Binder design against UPF0735 protein TTE2621

A single aspartate is the only acidic residue in this site on the clostridial UPF0735 ACT domain-containing protein TTE2621. It sits on a helix beside an exposed strand edge. The binder is a 69-residue miniprotein.

Target sequence: MGEDGKLYIVREEILSDSIKKTIKVKELLESGKAKTINEAVKQVGISRSAFYKYRDYVFPFSKFSKGKIITFSMVLEHMPGVLSSILDVVAKERGNVVTINQSIPSMGVASVTISIDTQYMEISIEDFIEELSKQPGVRKIEVLGE

Starting binder: MKLTAEQFNAFLRKYYRYMEQELPDHLKFASFELAESGQLISDAEVDDNPEAIRKHEEIIARALAEALS

Predicted starting complex, target first:
Amino acid sequence: MGEDGKLYIVREEILSDSIKKTIKVKELLESGKAKTINEAVKQVGISRSAFYKYRDYVFPFSKFSKGKIITFSMVLEHMPGVLSSILDVVAKERGNVVTINQSIPSMGVASVTISIDTQYMEISIEDFIEELSKQPGVRKIEVLGE
Amino acid sequence: MKLTAEQFNAFLRKYYRYMEQELPDHLKFASFELAESGQLISDAEVDDNPEAIRKHEEIIARALAEALS
């Protein structure tokens, strides 16, 4: 009664043609470029039966990671308003903070690590990080992983 | 005590704003987590100064109360 099986991450180039096409069908439906499964499978060139065979077993990594926790670290100037401004941006972009850790400030800077649930964010992770990097007082920002 | 994700965001924003305004340079470290259950897990410490400790406790209580309202 446990699980249906383990999940793995693999690079696109080793996927079978049928699996690649299944992912493409999902992308067309999600973006609205195809309105029905019949339309999408026809556009991609895969049978309905092949699509349903793989549908619930494979997902685009960007969709999977978009609904996932990201963790990033920042080196912030230790000045009034810097960290609070970062948290305001997170809230504005609808990120849900899961953890925040602030180290002891040293030499006028502080290291802060934040984990965010990104499932409700409408901008890409790349655009979100770029927006944070432009905030006053952000000296460095690095994504640590999901 | 249990928080929603929105209430946790609000708590953090108020906590850090009040700390920056009222206790600048007194925070030694801070770690906050919202568990899947909604439980707030916190571990934060300020300078070993009775006034700073009292103010920090008041800030936490105030930020939390406002986040829950």
């Amino acid at each position: 009664m446990g699980e249906d099986g383990k999940l793995y991450i693999v690079r696109e180039e080793i996927l079978s043609d049928s699996i690649k096409k299944t992912i493409k069908v999902k992308e067309l439906l999600e973006s609205g470029k195809a309105k029905t499964i019949n339309e999408a499978v026809k556009q991609v060139g895969i049978s309905r039966s092949a699509f349903y065979k793989y549908r619930d077993y494979v997902f685009p990594f960007s969709k999977f990671s978009k609904g996932k926790i990201i963790t990033f670290s920042m080196v912030l100037e230790h000045m009034p308003g810097v960290l609070s401004s970062i948290l305001d941006v997170v809230a504005k972009e609808r990120g849900n903070v899961v953890t925040i850790n602030q180290s002891i400030p040293s030499m006028g800077v502080a290291s802060v690590t934040i984990s965010i649930d990104t499932q409700y964010m409408e901008i890409s992770i790349e655009d979100f990080i770029e927006e944070l990097s432009k905030q006053p007082g952000v000296r460095k920002i690095e994504v640590l992983g999901e | 005590m249990k928080l929603t994700a929105e209430q946790f965001n609000a708590f953090l924003r108020k906590y850090y704003r009040y700390m920056e305004q009222e206790l600048p340079d007194h925070l030694k470290f801070a770690s906050f987590e919202l568990a899947e259950s909604g439980q707030l897990i916190s571990d934060a410490e300020v300078d070993d100064n009775p006034e700073a400790i009292r103010k920090h406790e008041e800030i936490i209580a105030r930020a939390l109360a406002e986040a829950l309202s």

At the start, the binder's first helix lies against the target's helix, and its first strand pairs with the target's strand edge. Residues numbered 78 and above are the target's, and lower numbers are the binder's. Every structure, and every gain, loss or tie, is a computed estimate rather than a measurement.

Design 1. E20N/S37N is predicted to bind better than the starting binder and becomes the current lead. On the first helix, Glu20 packed against the target's Pro80 and hydrogen-bonded to Ser84 and the Gly81 backbone. The shorter Asn20 loses Ser84, keeps the other contacts and also packs against Gly81. Loop position 37 makes no lasting contact. With the Arg13 salt bridge to Asp88 also gone, the contacts do not explain the gain.

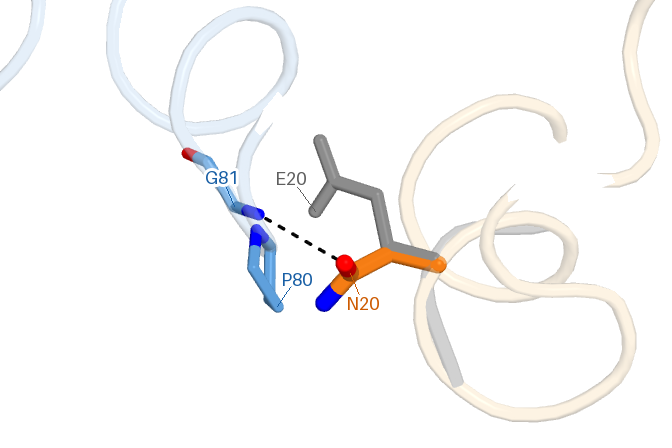
E20N near Pro80 and Gly81, with the old binder overlaid on the new pose, the old side chain gray, the new one orange and target residues blue. Throughout, dashed lines are the polar contacts of just the one model drawn; only those that persist from model to model count as bonds in the text.

Design 2. D25N/E36D leaves predicted binding about the same, and the current lead stays. Asp25 only grazes the target's His78, and Asn25 only grazes Pro80. Position 36 has no stable contact, so neither loop charge nor length seems to matter much at these spots.

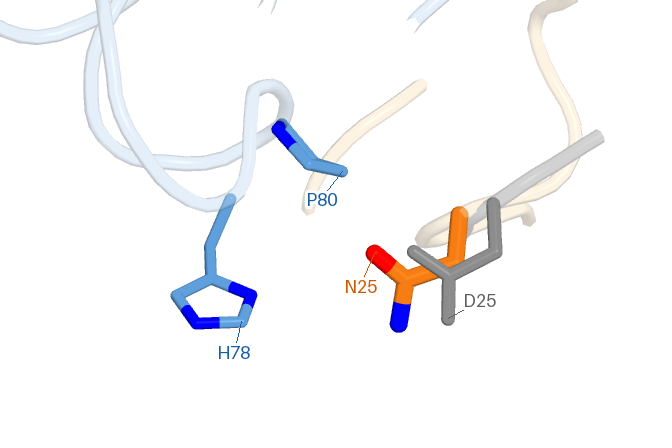
D25N with the target's His78 and Pro80.

Design 3. With P24I/A35P, the binder is predicted to bind better, and both replacements carry forward. Loop residue Pro24 had no lasting contact, whereas Ile24 packs against His78, Met79 and Pro80 and hydrogen-bonds to His78 through its backbone. A branched hydrocarbon covering this target loop is a plausible source of the gain. Pro35 stays clear of the target, though it could help by stiffening the binder.

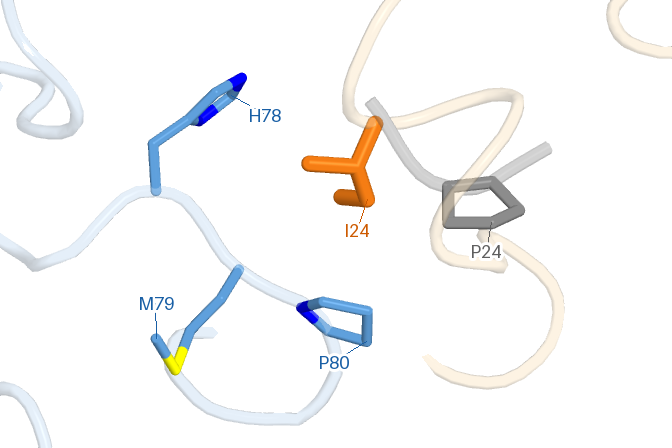
P24I with the target's His78, Met79 and Pro80.

Design 4. F32W/L34Q is predicted to bind much worse and is dropped. Both strand positions keep their backbone bonds, 32 to Ile100 and 34 to Val98, and Trp32 packs against Ile100 as Phe32 did. Nearby, the binder's Tyr16 loses its Ser84 contact and Gln102 hydrogen bond. The larger ring may crowd the interface, or polar glutamine may suit its surroundings less than leucine.

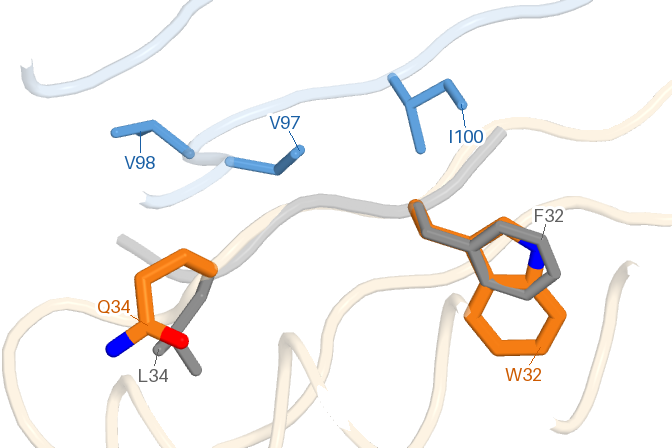
F32W/L34Q with the target's Val97, Val98 and Ile100.

Design 5. R17L on its own is predicted to bind worse, so Arg17 stays. The arginine reaches from the first helix to form a salt bridge with the target's Asp88, while leucine merely brushes Ser84. Losing that charge pair is the likely cost.

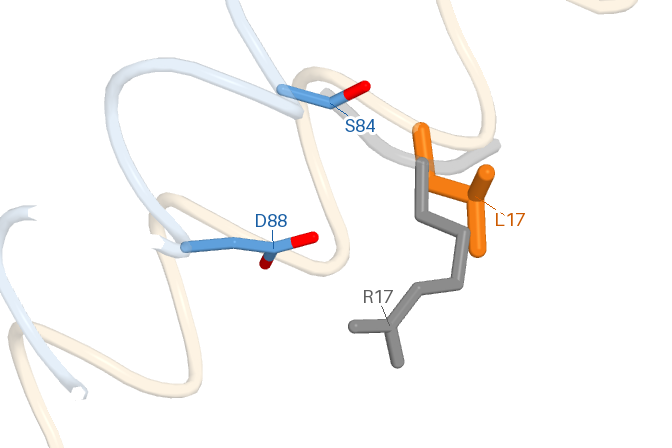
R17L with the target's Ser84 and Asp88.

Design 6. The F29L/F32T variant is predicted to bind much worse and is discarded. In the current lead's strand, Phe29 lightly touches Gln102 and Ser103, and Phe32 packs against Ile100 while pairing with its backbone. The variant cannot be placed reliably on the target. Removing two aromatic rings may weaken the interface or the binder's own fold.

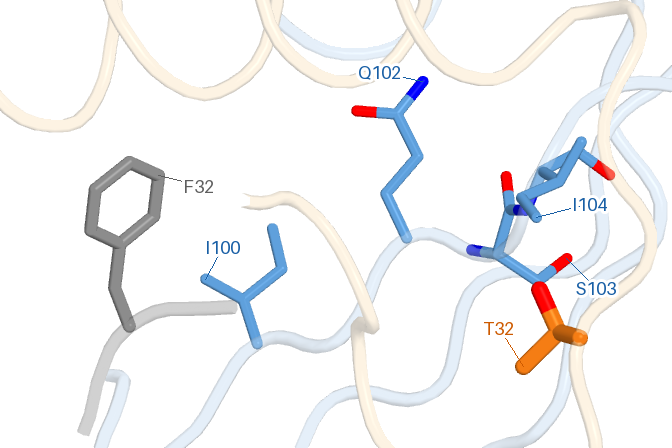
F32T overlaid on the earlier design's pose, with the target's Ile100, Gln102, Ser103 and Ile104.

Design 7. K28R makes essentially no difference to predicted binding and is not kept. At this end of the strand, lysine and arginine both meet the target through backbone pairing with Ile104, which exchanging one long cation for another preserves.

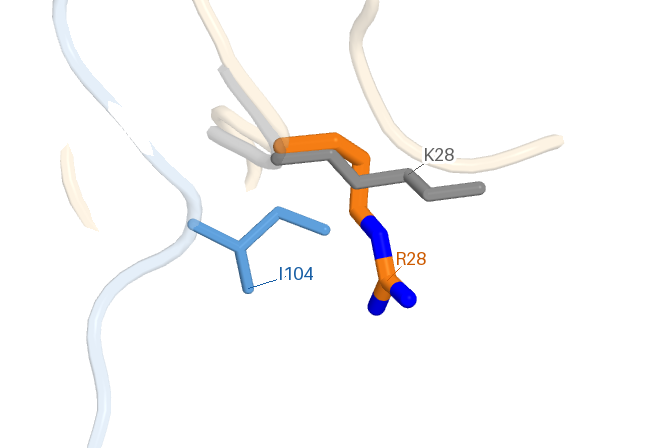
K28R with the target's Ile104.

Design 8. N20E/K28Y is predicted to bind better and takes over as the current lead. Asn20 had by now almost lost touch with Pro80. The restored glutamate packs against Pro80, Gly81 and Ser84, and hydrogen-bonds to Ser84 and the backbone of Gly81, Leu83 and Ser84. Exposed amides at the start of a helix suit a carboxylate, although design 1 improved without it. Tyr28 trades Ile104 pairing for packing against His78 and Gln102 and a backbone bond to Gln102, while the binder's Leu27 and Phe29 settle against Ile104. Either replacement could be responsible.

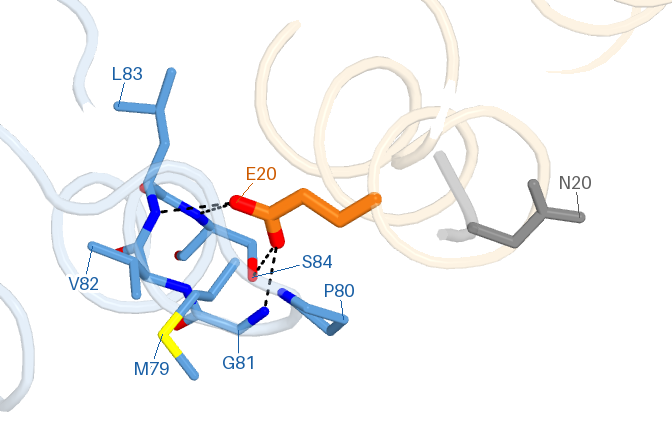
N20E with the target's Met79, Pro80, Gly81, Val82, Leu83 and Ser84.

Design 9. L12M/Y16V is predicted to bind far worse, leaving the current lead in place. Leu12 packs against Val97 and Ile100, but Met12 retains only Ile100. Tyr16 spans Leu83, Leu87, Ile100 and Gln102, whereas Val16 reaches just Leu83, Ser84 and Leu87. These first-helix replacements probably underfill the hydrophobic groove between the target's helix and strand.

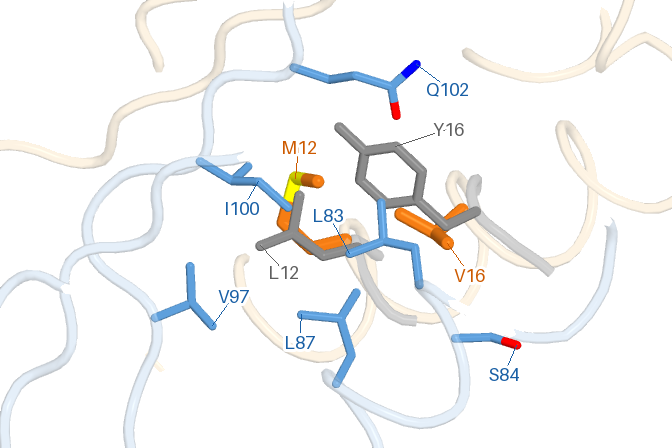
Y16V/L12M with the target's Leu83, Ser84, Leu87, Val97, Ile100 and Gln102.

Design 10. Carrying N9E/Y16R, the binder is predicted to bind much worse, and neither replacement is kept. On the first helix, Asn9 packed against Asn96 and Val97 and hydrogen-bonded to the Val97 backbone, and Tyr16 occupied the groove. No dependable pose emerges for the variant. Burying arginine among leucines would be costly, and glutamate cannot donate a hydrogen bond as asparagine can.

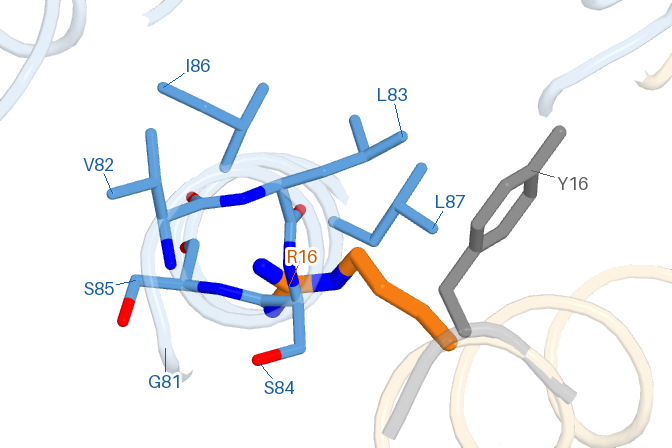
Y16R overlaid on the earlier design's pose, with the target's Gly81 through Leu87.

Design 11. Y16F is predicted to bind better and becomes the current lead. Phenylalanine keeps Leu83, Leu87 and Ile100 and gives up Gln102. Elsewhere, Glu20 gains packing against Leu83, and Tyr28 loses its backbone bond to Gln102. Tyr16 had already lost its own Gln102 hydrogen bond in design 8, so removing the hydroxyl plausibly spares an unpaired polar group from a greasy pocket.

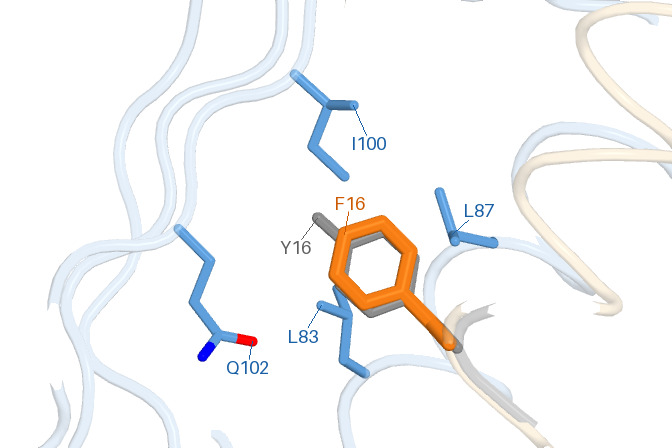
Y16F with the target's Leu83, Leu87, Ile100 and Gln102.

Design 12. I24G/E58Q is predicted to bind far worse and is set aside. Gly24 makes a backbone bond to His78 but has no side chain to cover His78, Met79 and Pro80. Position 58, on the second helix, has no lasting target contact. Lost packing and a floppier loop are the likelier causes, in line with design 3.

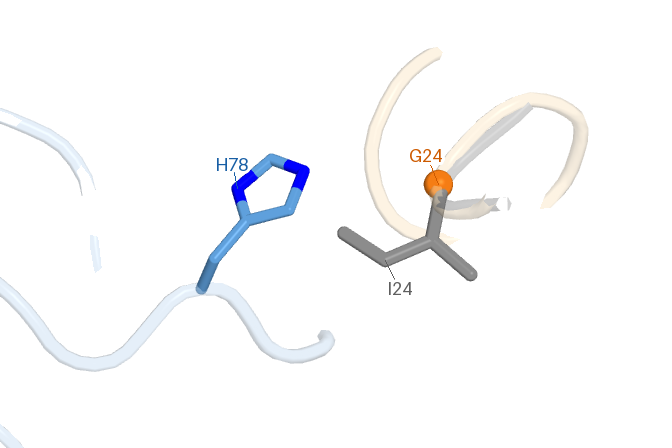
I24G near the target's His78, with the old binder overlaid on the new pose.

Design 13. The strand pair Y28N/S31M is predicted to bind worse and does not carry forward. Asn28 returns to backbone pairing with Ile104, abandoning the tyrosine's packing against His78 and Gln102, and Leu27 and Phe29 lose their hold on Ile104. Met31 packs against Asn101, which serine only grazed, but this apparently does not compensate.

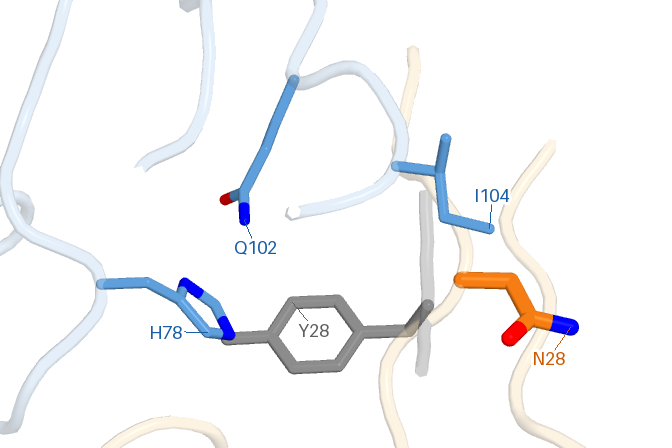
Y28N with the target's His78, Gln102 and Ile104.

Design 14. F16L/L34H is predicted to bind much worse, and the current lead stands. Phe16 filled the pocket of Leu83, Leu87 and Ile100, and Leu34 paired with the Val98 backbone. The variant has no trustworthy pose. Leucine may be too small for the pocket, or a polar residue at 34 may be unwelcome, as design 4 also allows.

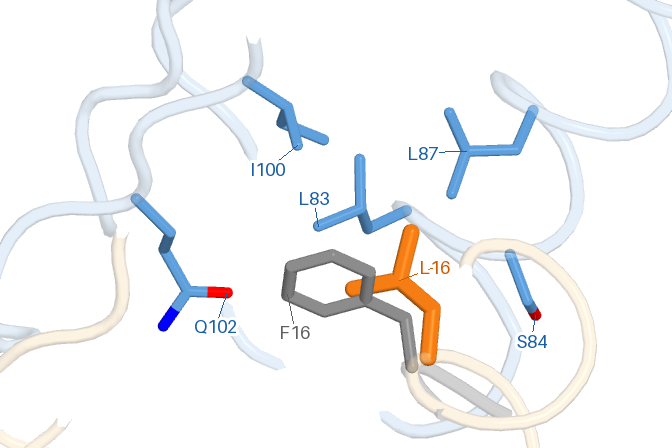
F16L overlaid on the earlier design's pose, with the target's Leu83, Ser84, Leu87, Ile100 and Gln102.

Design 15. With R13K/E36W, the binder is predicted to bind far worse, so both are dropped. On the first helix, Lys13 keeps the Asp88 salt bridge but loses the arginine's packing against Leu87 and Ala91. Charge alone may therefore be insufficient here. Trp36 finds no stable target contact, though it could disturb the binder's loop.

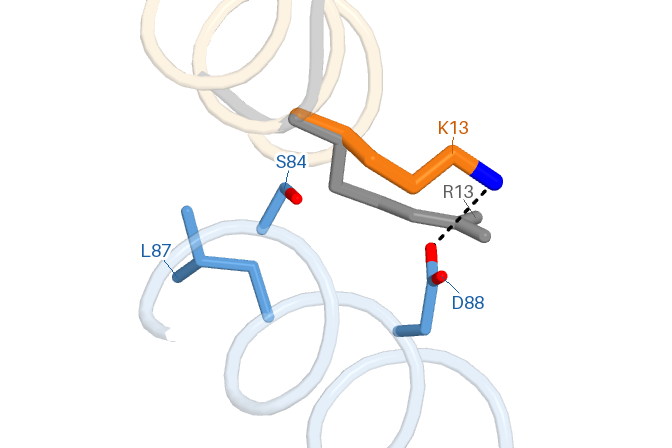
R13K near the target's Ser84, Leu87 and Asp88, with the old binder overlaid on the new pose.

Design 16. Y28H/A30Q is predicted to bind worse and is not adopted. His28 pairs with and packs against Ile104 instead of lying against His78 and Gln102, and Leu27 loses Ile104. Gln30 keeps the backbone pairing with Gln102 and adds a hydrogen bond to it, seemingly too little to offset the losses.

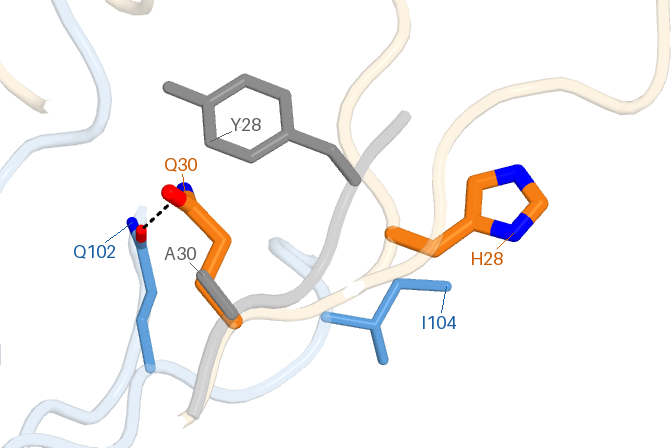
Y28H/A30Q near the target's Gln102 and Ile104, with the old binder overlaid on the new pose.

Design 17. F16W/E33L is predicted to bind much worse and is discarded. Trp16 still contacts Leu83, Leu87 and Ile100, and Leu33 packs against Val98, which Glu33 only skimmed. However, the binder shifts, separating Glu20 from packing against Leu83, Leu27 from Ile104 and Tyr28 from His78. An oversized ring wedged in the pocket could explain this.

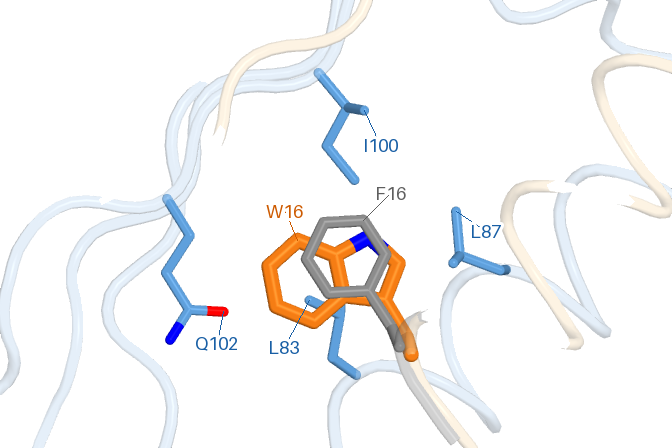
F16W near the target's Leu83, Leu87, Ile100 and Gln102, with the old binder overlaid on the new pose.

Design 18. Y28H/F32L is predicted to bind worse and is not kept. Leu32 preserves both pairing and packing with Ile100. His28 reverts to backbone pairing with Ile104, the His78 and Gln102 packing disappears, and Leu27 and Phe29 release Ile104. The resemblance to designs 13 and 16 points to the lost tyrosine, though no design isolates it.

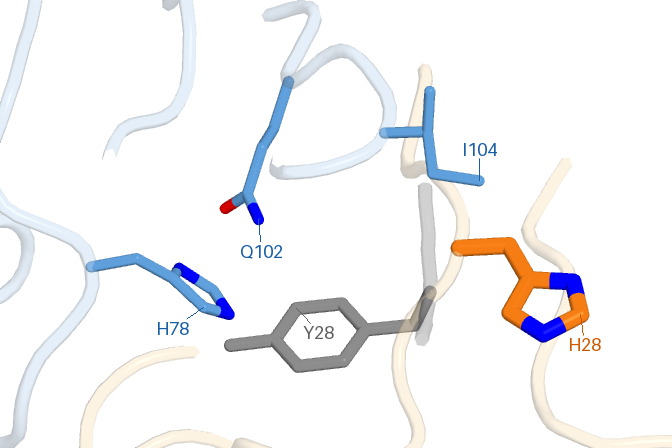
Y28H with the target's His78, Gln102 and Ile104.

The best overall is design 11, which differs from the start by Y16F/P24I/K28Y/A35P/S37N. It is predicted to bind far better than the starting binder, with a confidently modelled interface.

Final binder: MKLTAEQFNAFLRKYFRYMEQELIDHLYFASFELPENGQLISDAEVDDNPEAIRKHEEIIARALAEALS

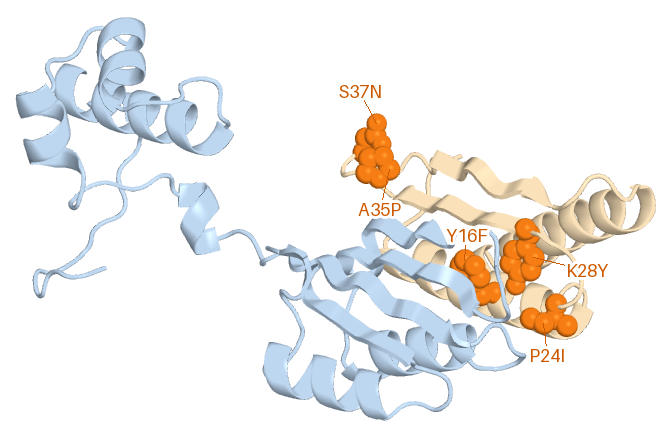
The final complex, with the target pale blue, the binder pale orange and side chains that differ from the start as orange spheres.

The predictions favor a binder that fills the target's Leu83, Leu87 and Ile100 pocket with phenylalanine at 16, supported by Phe8 and Leu12 against Val97. They favor arginines at 13 and 17 facing Asp88, Asn9 bonding to the Val97 backbone, and probably glutamate at 20 capping the target's helix. The target's His78 to Pro80 loop suits a hydrophobic side chain such as Ile24, with Tyr28 beside it and Leu27 and Phe29 against Ile104. Binder positions 30, 32 and 34 supply backbone pairing along the strand edge.

The predictions argue against giving up the Arg17 salt bridge. With less certainty, because the replacements came in pairs, they also disfavor smaller, larger or charged substitutes for Phe16, lysine at 13, glycine at 24, small polar residues at 28, replacing Phe32, and polar residues at 34.